# Editing a minibinder against a SpoVT-AbrB domain protein

The target is a SpoVT-AbrB domain-containing protein from Bacillota.

Target sequence: MEIRELKISANASGGTAAAGAKTYRITLPSSWVKKMDLDHADAKAEVVFDGTSIIIRPKAAEDILLFQSQALKAGHQVVRYEYFDKETLCSTILCDFTEKILRVINHTDRILKTAFGRQERPTWDDFIEFLEERCVPKSRENINILLKEMGLTEYDPIQIVEKTQGRMAEDAQWLKITRL

Starting binder: MKEKLIDEKEFEKGDNEYKYRAEIIENGDNIYLKISQFRRDDDSERLIYERKRRFPGVDEEDGHEVVDEMEELF

Backbone model:
Amino acid sequence: MEIRELKISANASGGTAAAGAKTYRITLPSSWVKKMDLDHADAKAEVVFDGTSIIIRPKAAEDILLFQSQALKAGHQVVRYEYFDKETLCSTILCDFTEKILRVINHTDRILKTAFGRQERPTWDDFIEFLEERCVPKSRENINILLKEMGLTEYDPIQIVEKTQGRMAEDAQWLKITRL
Amino acid sequence: MKEKLIDEKEFEKGDNEYKYRAEIIENGDNIYLKISQFRRDDDSERLIYERKRRFPGVDEEDGHEVVDEMEELF
């Protein structure tokens, strides 16, 4: 745990701000910014005020990039699932198959088009359930015949989606799968 | 934790060919939306379960918003 005393600077705002308005600034220690992996172009932070304290943390998009970098450096099996409606990207899912964890970013506010609704940290079970939803039902008559036609010996949503891209007759949604 | 049904709505689409059931379900501290799709069999008029979609991390207002969106398809 590291502690520093930092100065808060105040400046008068001129442009579009109301008369007498001020802006306030604090310079973050560069070593902390680097540890948070925010030392790059286009870095964004989430700033939360709880009524007493201001908390600065990486924005969710930056969190997924850090997740990917750490998993790849560790030599883990990383797979990216891009969930489309026709040609519109709706969700990006980054899966670490070695640790069975994942991160998601939604690119649309339409809940019906997302992989996990508004769940910000889906579990591996949520991911398997989502893939299963993109497959023929496990309870379908003659499911074993369908599996055999796909070259599969068991009902495994991961393998089924690799064969089908999660395409179904009932909608225009599908998954682009990229092994990283 | 036992799942608890908070609300549900059903509606039909495609000249009564399809039936949808939207359920708002509480599981512990979490709420999710479940949408089930059924197709009406031509011969028997029974409903045949086709698929479901699950949308975790939502609230009741999200559930109503989704139902309104689905109803607009009629």
């Amino acid at each position: 745990m590291e502690i520093r005393e930092l100065k808060i600077s105040a400046n008068a705002s001129g442009g579009t701000a109301a008369a007498g308005a001020k802006t306030y600034r604090i310079t973050l220690p560069s070593s902390w910014v680097k540890k948070m992996d925010l030392d790059h172009a286009d870095a964004k932070a989430e700033v939360v005020f709880d009524g007493t304290s201001i908390i600065i943390r990486p924005k969710a998009a930056e969190d997924i990039l850090l997740f990917q970098s750490q998993a790849l450096k560790a030599g883990h099996q990383v797979v990216r699932y891009e969930y489309f409606d026709k040609e519109t990207l709706c969700s990006t899912i980054l899966c670490d198959f070695t640790e069975k964890i994942l991160r998601v970013i939604n690119h649309t506010d339409r809940i019906l088009k997302t992989a996990f609704g508004r769940q910000e940290r889906p579990t591996w079970d949520d991911f398997i359930e989502f893939l299963e939803e993109r497959c023929v039902p496990k309870s379908r008559e003659n499911i074993n015949i369908l599996l055999k036609e796909m070259g599969l010996t068991e009902y495994d949503p991961i393998q089924i989606v690799e064969k089908t891209q999660g395409r179904m007759a009932e909608d225009a949604q599908w998954l682009k799968i990229t092994r990283l | 934790m036992k799942e608890k049904l908070i609300d549900e709505k059903e509606f039909e689409k495609g000249d009564n060919e399809y039936k949808y059931r939207a359920e708002i379900i509480e599981n512990g501290d979490n709420i999710y939306l479940k949408i089930s799709q059924f197709r009406r069999d031509d011969d028997s008029e029974r409903l045949i379960y086709e698929r479901k979609r699950r949308f975790p991390g939502v609230d009741e207002e999200d559930g109503h918003e989704v139902v309104d969106e689905m109803e607009e398809l009629f």

Every structure and outcome here was computed, and none was measured.

## The fourth strand and its neighbors

Trial 1 made R51Q in the binder's fourth strand, where Arg51 formed a salt bridge with the target's Asp171, rested against Glu170 and lay near Arg134. Computed binding went down sharply. No reliable complex emerged, suggesting that neutral glutamine could not replace arginine beside those two acids.

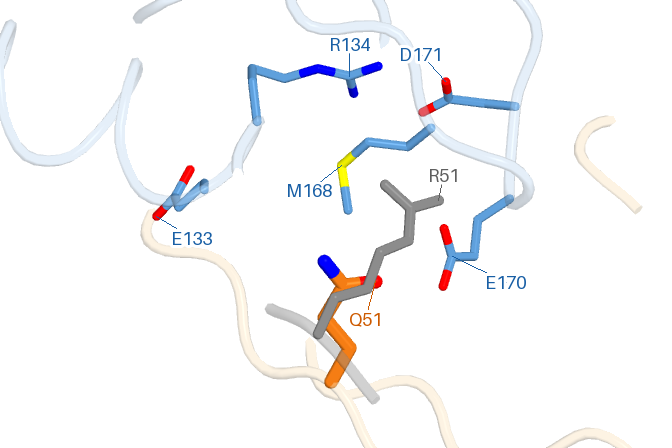
R51Q near the target's Arg134, Glu170 and Asp171, with the old side chain gray, the new one orange and target residues blue. Only one of the repeated predictions is pictured each time, with dashes for its possible hydrogen bonds; some don't hold up in repeat predictions, and the text doesn't count them.

Trial 2 combined K52Y and F55L. Lys52 only grazed the target's Glu133, while Phe55 sat against Ile111, Leu112 and Gly117. The pair was predicted to impair binding severely, and its placement was uncertain. Leucine may have underfilled that hydrophobic patch, though the tyrosine could also have been responsible.

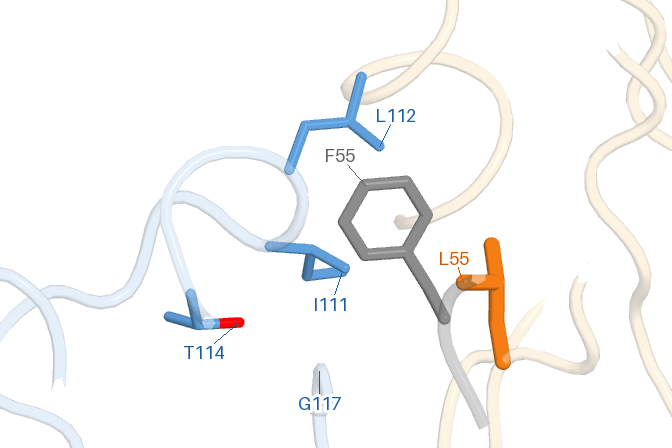
F55L beside the target's Ile111, Leu112 and Gly117.

Trial 3 made K52R, R53Q and V58I. Lys52 skimmed the target's Glu133, and Val58 touched Ile111 and Arg118. Arg53 hydrogen-bonded to the target's Tyr83 and Thr114 backbone and paired with Glu133, close to positively charged Arg134. Predicted affinity increased, and this design became the parent for subsequent edits. Arg52 gained a salt bridge to the target's Glu129, Gln53 just brushed Glu133, and Ile58 kept valine's partners. The new bridge and reduced repulsion may have outweighed the lost bonds, but no edit was isolated.

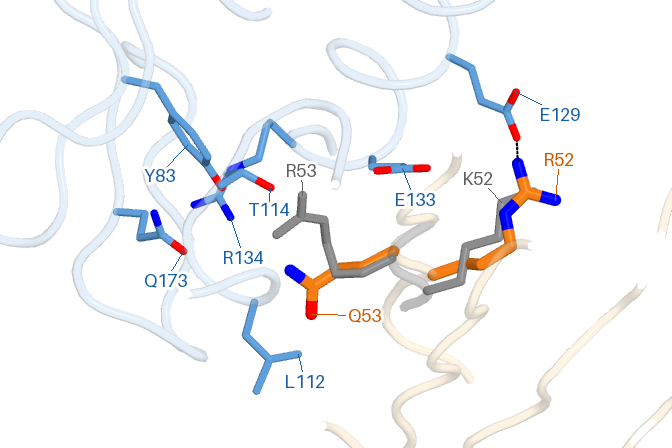
R53Q and K52R with the target's Tyr83, Thr114, Glu129, Glu133 and Arg134.

Trial 4 paired R51A with Q53E. In this parent, Arg51 touched the target's Met168 and bridged to Asp171, while Gln53 had little contact beyond Glu133. The variant was predicted to bind far worse and had no dependable binding mode. Losing a positive charge and adding a negative one probably suited this acidic surface poorly.

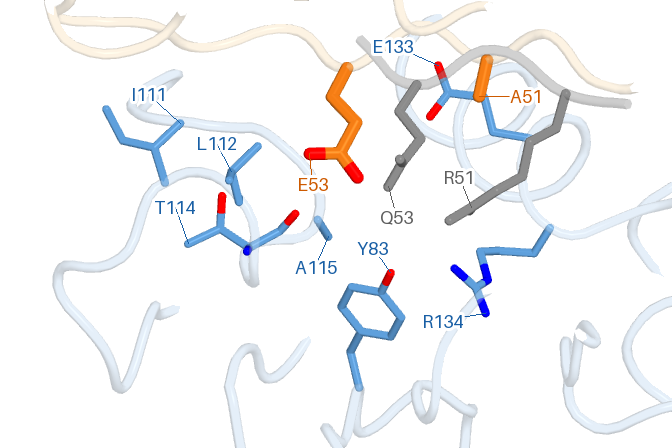
R51A and Q53E, laid onto the parent's pose, near the target's Tyr83, Glu133 and Arg134.

Trial 5 tried F55V and E71R. Phe55 covered the target's Ile111, Leu112 and Gly117, whereas Glu71, in the binder's helix, had no lasting contact. Predicted affinity decreased steeply, leaving no trustworthy complex. The small valine was the likelier cause, since only that edit changed an interface residue.

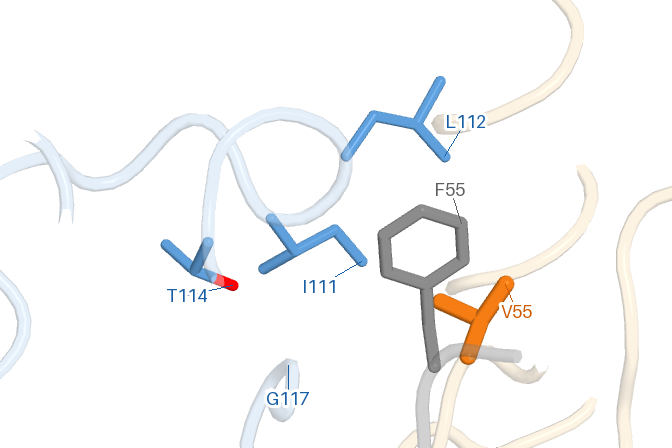
F55V facing the target's Ile111, Leu112 and Gly117.

Trial 6 brought together D29V, Q37R and R54N. Asp29 had no regular partner, Gln37 lay against the target's Glu170, and Arg54 made salt bridges to Asp126 and Glu129 plus a backbone hydrogen bond to Glu133. The set was computed to be unfavorable. Val29 remained uninvolved, and Arg37 scarcely reached the target's Glu170. Asn54 kept the backbone bond and hydrogen-bonded to the target's Glu129 and Glu133, but Arg52 lost its bridge. Neutral bonds, even with some contacts gained elsewhere, apparently did not replace the charge pairs.

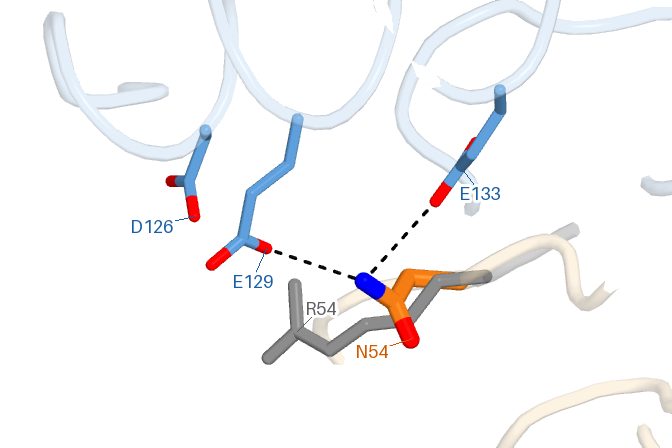
R54N among the target's Asp126, Glu129 and Glu133.

Trial 7 made Q53K alone, at a residue that lightly touched the target's Glu133. Computed binding went down. Lys53 did form a salt bridge with that glutamate, and new contacts appeared elsewhere, but Arg52 lost the target's Glu129 and Val66 lost Leu112. A positive charge at 53, also present in the starting binder, may have competed with its neighbor for the same acidic patch.

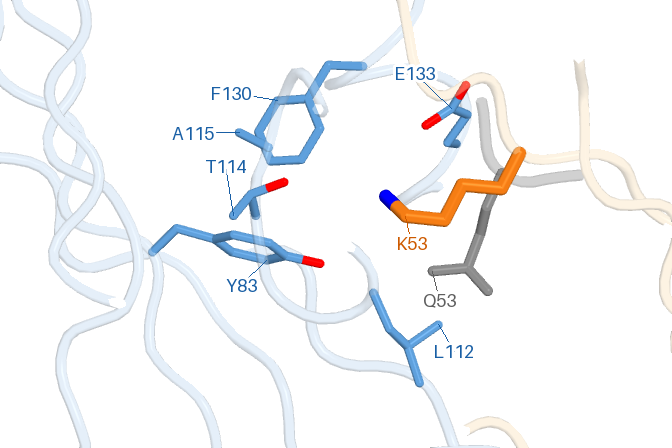
Q53K near the target's Tyr83, Thr114 and Glu133.

Trial 8 combined R51Q, F55V and V66L. Arg51 paired with the target's Asp171, while Phe55 and the helix residue Val66 shared Ile111 and Leu112. The result was predicted to bind much worse, with no settled position on the target. R51Q had done comparable damage alone, so little could be learned about Leu66.

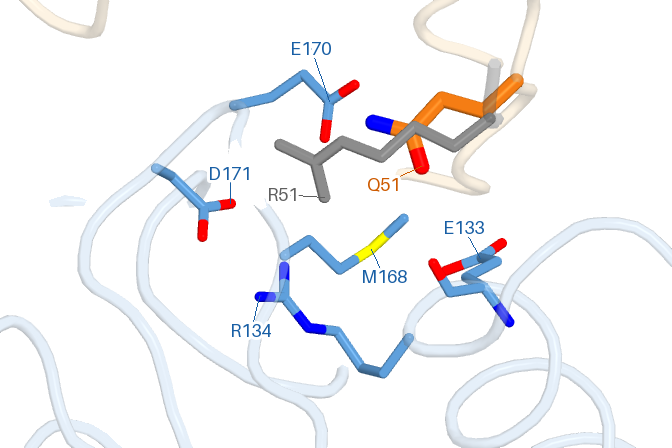
R51Q with the target's Arg134, Met168, Glu170 and Asp171.

## The strand's end and the helix

Trial 9 made P56L. Pro56 leaned on the target's Phe116 and Gln119 and formed backbone hydrogen bonds with Arg118 and Gln119. The edit was predicted to improve binding and was carried forward. Leu56 kept those bonds, added one to the backbone of the target's Phe116, and packed against Gln119 and Asp126. Proline lacks a backbone NH, so replacing it plausibly allowed fuller pairing with this target loop.

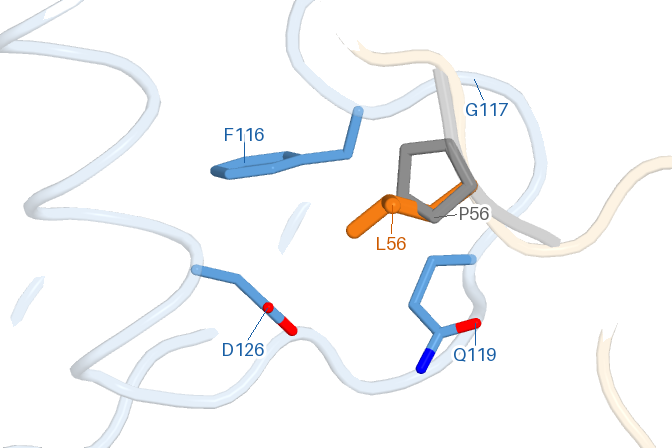
P56L alongside the target's Phe116, Gln119 and Asp126.

Trial 10 made E50M, D62L and V66Y. Glu50 lay near the target's like-charged Glu170, Asp62 touched Ile111 and bridged to Arg118, and Val66 met Ile111 and Leu112. Computed binding went down substantially. Met50 made only glancing contacts, Leu62 touched the target's Arg118 without a salt bridge, and Tyr66 kept valine's partners. Ile58 lost both its contacts, and Glu69 lost its bridge to the target's Arg110. The missing charge and added bulk may together have displaced the helix.

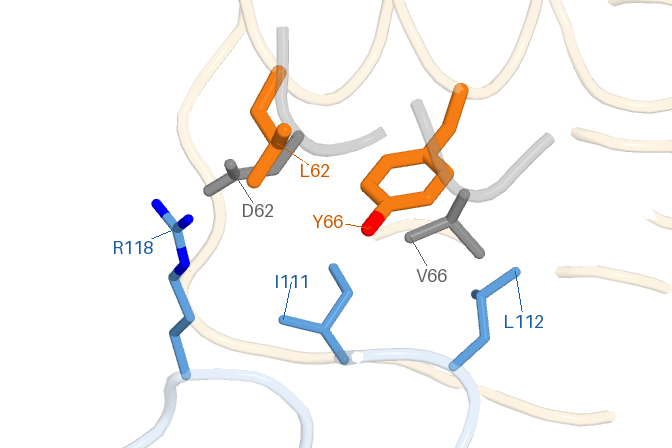
V66Y and D62L against the target's Ile111, Leu112 and Arg118.

Trial 11 tested R51Y, R52K and L56S. Arg51 bridged to the target's Asp171, Arg52 now bridged to both Glu129 and Glu133, and Leu56 ran along the Phe116 to Gln119 loop. Predicted affinity decreased greatly, and the complex could not be modelled with confidence. Serine offered less packing surface, but losing Arg51 might have sufficed.

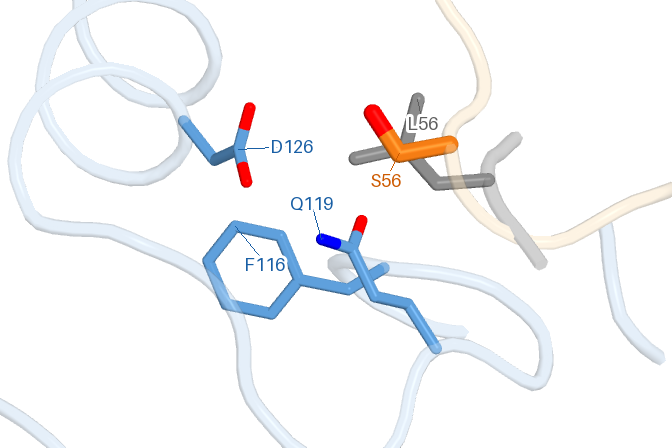
L56S next to the target's Phe116, Gln119 and Asp126.

Trial 12 joined R51Y and R52K with F55L, altering the same two salt-bridging arginines and the ring that lay on the target's Ile111 and Leu112. These edits were computed to be strongly unfavorable. No convincing arrangement remained, perhaps because charged and hydrophobic contacts were disturbed together.

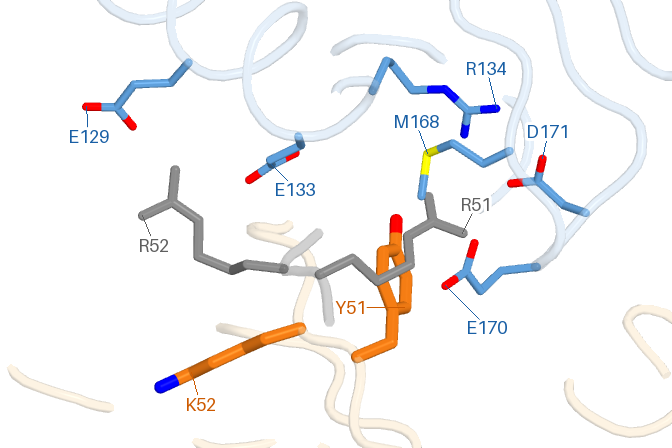
R51Y and R52K near the target's Glu129, Glu133, Glu170 and Asp171.

## Residues along and flanking the strand

Trial 13 paired Y49M with I58V. Tyr49 rested on the target's Pro137, and Ile58 on Ile111 and Arg118. The variant was predicted to bind far worse. Met49 found no stable partner, and Val58 kept only the target's Ile111. The bridges from Arg52 to the target's Glu133 and from Glu69 to Arg110 also disappeared. Since the starting binder had formed a complex with Val58, the loss of tyrosine's ring against proline was a plausible cause, though it was not tested alone.

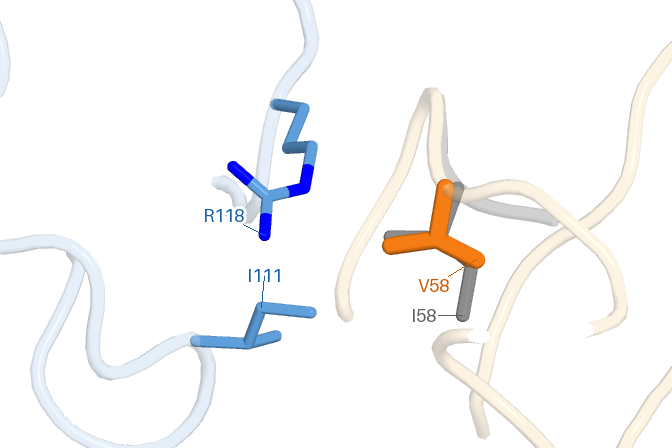
I58V by the target's Ile111 and Arg118.

Trial 14 made E50F and R52K. Glu50 faced the target's Glu170, and Arg52 paired with Glu129 and Glu133. Computed binding stayed about level, so the parent was retained. Phe50 packed on the target's Glu170, while Lys52 lost both bridges and merely grazed Glu133. Relief of repulsion at 50 may have offset a loss at 52.

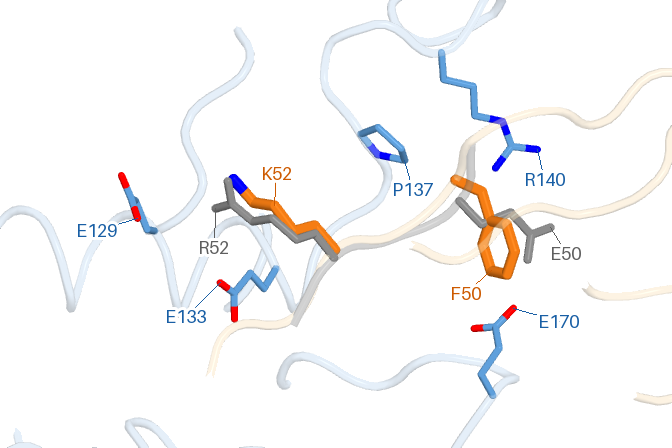
E50F and R52K with the target's Glu129, Glu133, Pro137 and Glu170.

Trial 15 made R51S alone. Arg51 lay across the target's Met168 and Glu170 and paired with Asp171. The edit was predicted to impair binding heavily, yielding no reliable structure for the complex. Serine supplied neither charge nor reach, which reinforced the inference from glutamine.

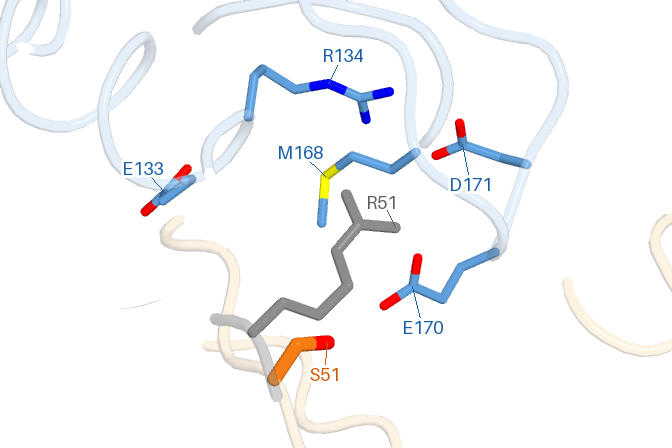
R51S near the target's Met168, Glu170 and Asp171.

Trial 16 combined R51W and L56Y. Arg51 held its bridge to the target's Asp171, and Leu56 packed against Gln119 and Asp126. Predicted affinity decreased drastically, and the binder's location became uncertain. Tryptophan's bulk apparently could not substitute for arginine's charge, and the separate effect of Tyr56 remained unknown.

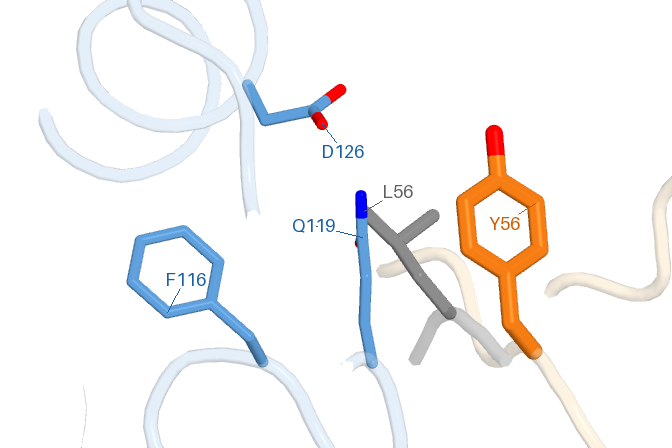
L56Y beside the target's Phe116, Gln119 and Asp126.

Trial 17 made E50L and G57N. Glu50 sat near the target's Glu170, and Gly57 hardly touched Arg118 and Gln119. Computed binding went up, and both edits were kept. Leu50 packed on the target's Glu170 and Asn57 on Gln119. Tyr49 gained a backbone hydrogen bond to the target's Arg140, although Ile58 lost Arg118. Reduced repulsion and added packing could both have contributed.

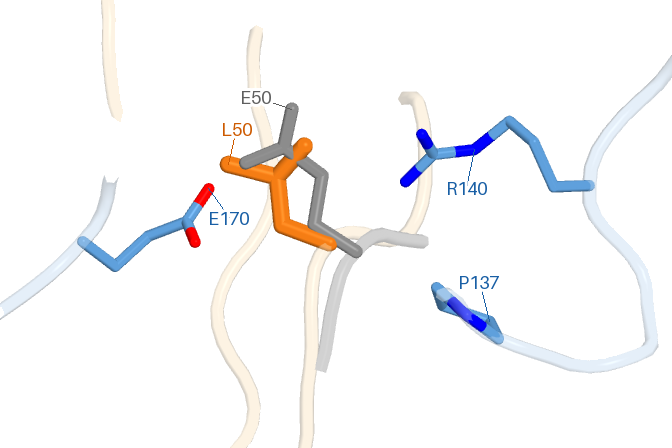
E50L with the target's Pro137, Arg140 and Glu170.

## The whole interface

The best design carried E50L, K52R, R53Q, P56L, G57N and V58I. It was predicted to bind far better than the starting binder, with a confidently modelled interface.

Best design: MKEKLIDEKEFEKGDNEYKYRAEIIENGDNIYLKISQFRRDDDSERLIYLRRQRFLNIDEEDGHEVVDEMEELF

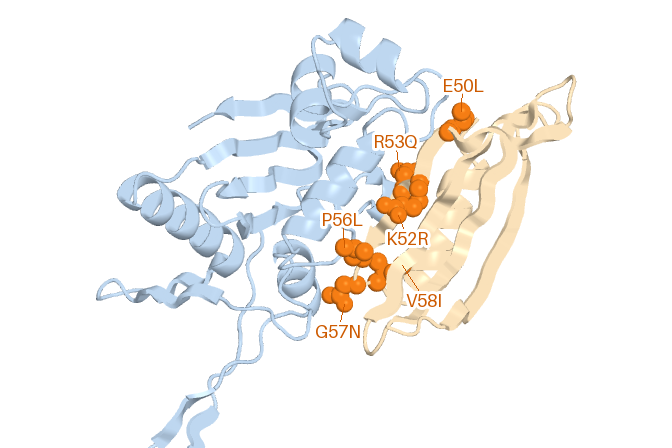
The final complex, with the target pale blue, the binder pale orange and side chains that differ from the start as orange spheres.

The predictions favored a binder strand that presented arginines to the target's acids: Arg51 to Asp171, Arg52 to Glu129 and Glu133, and Arg54 to Asp126, Glu129 and Glu133. Arg51 had the firmest support, because every variant lacking it lost a reliable complex, including two single edits. Among these charges, the predictions preferred neutral glutamine to lysine at 53, and leaned toward an uncharged side chain at 50, next to the target's Glu170.

They also favored Phe55 on the target's Ile111 and Leu112, supported by Ile58 and Val66, and Tyr49 on Pro137. Leucine at 56 suited backbone pairing with the target's Phe116 to Gln119 loop, with Asn57 packing alongside. In the helix, Asp62 and Glu69 complemented the target's Arg118 and Arg110.

The changes to avoid, by these predictions, were replacing Arg51, putting lysine at 53 and keeping proline at 56. Shrinking Phe55, replacing Tyr49, and removing the charge at 54 or 62 also looked unfavorable, though each was seen only in combination with other edits.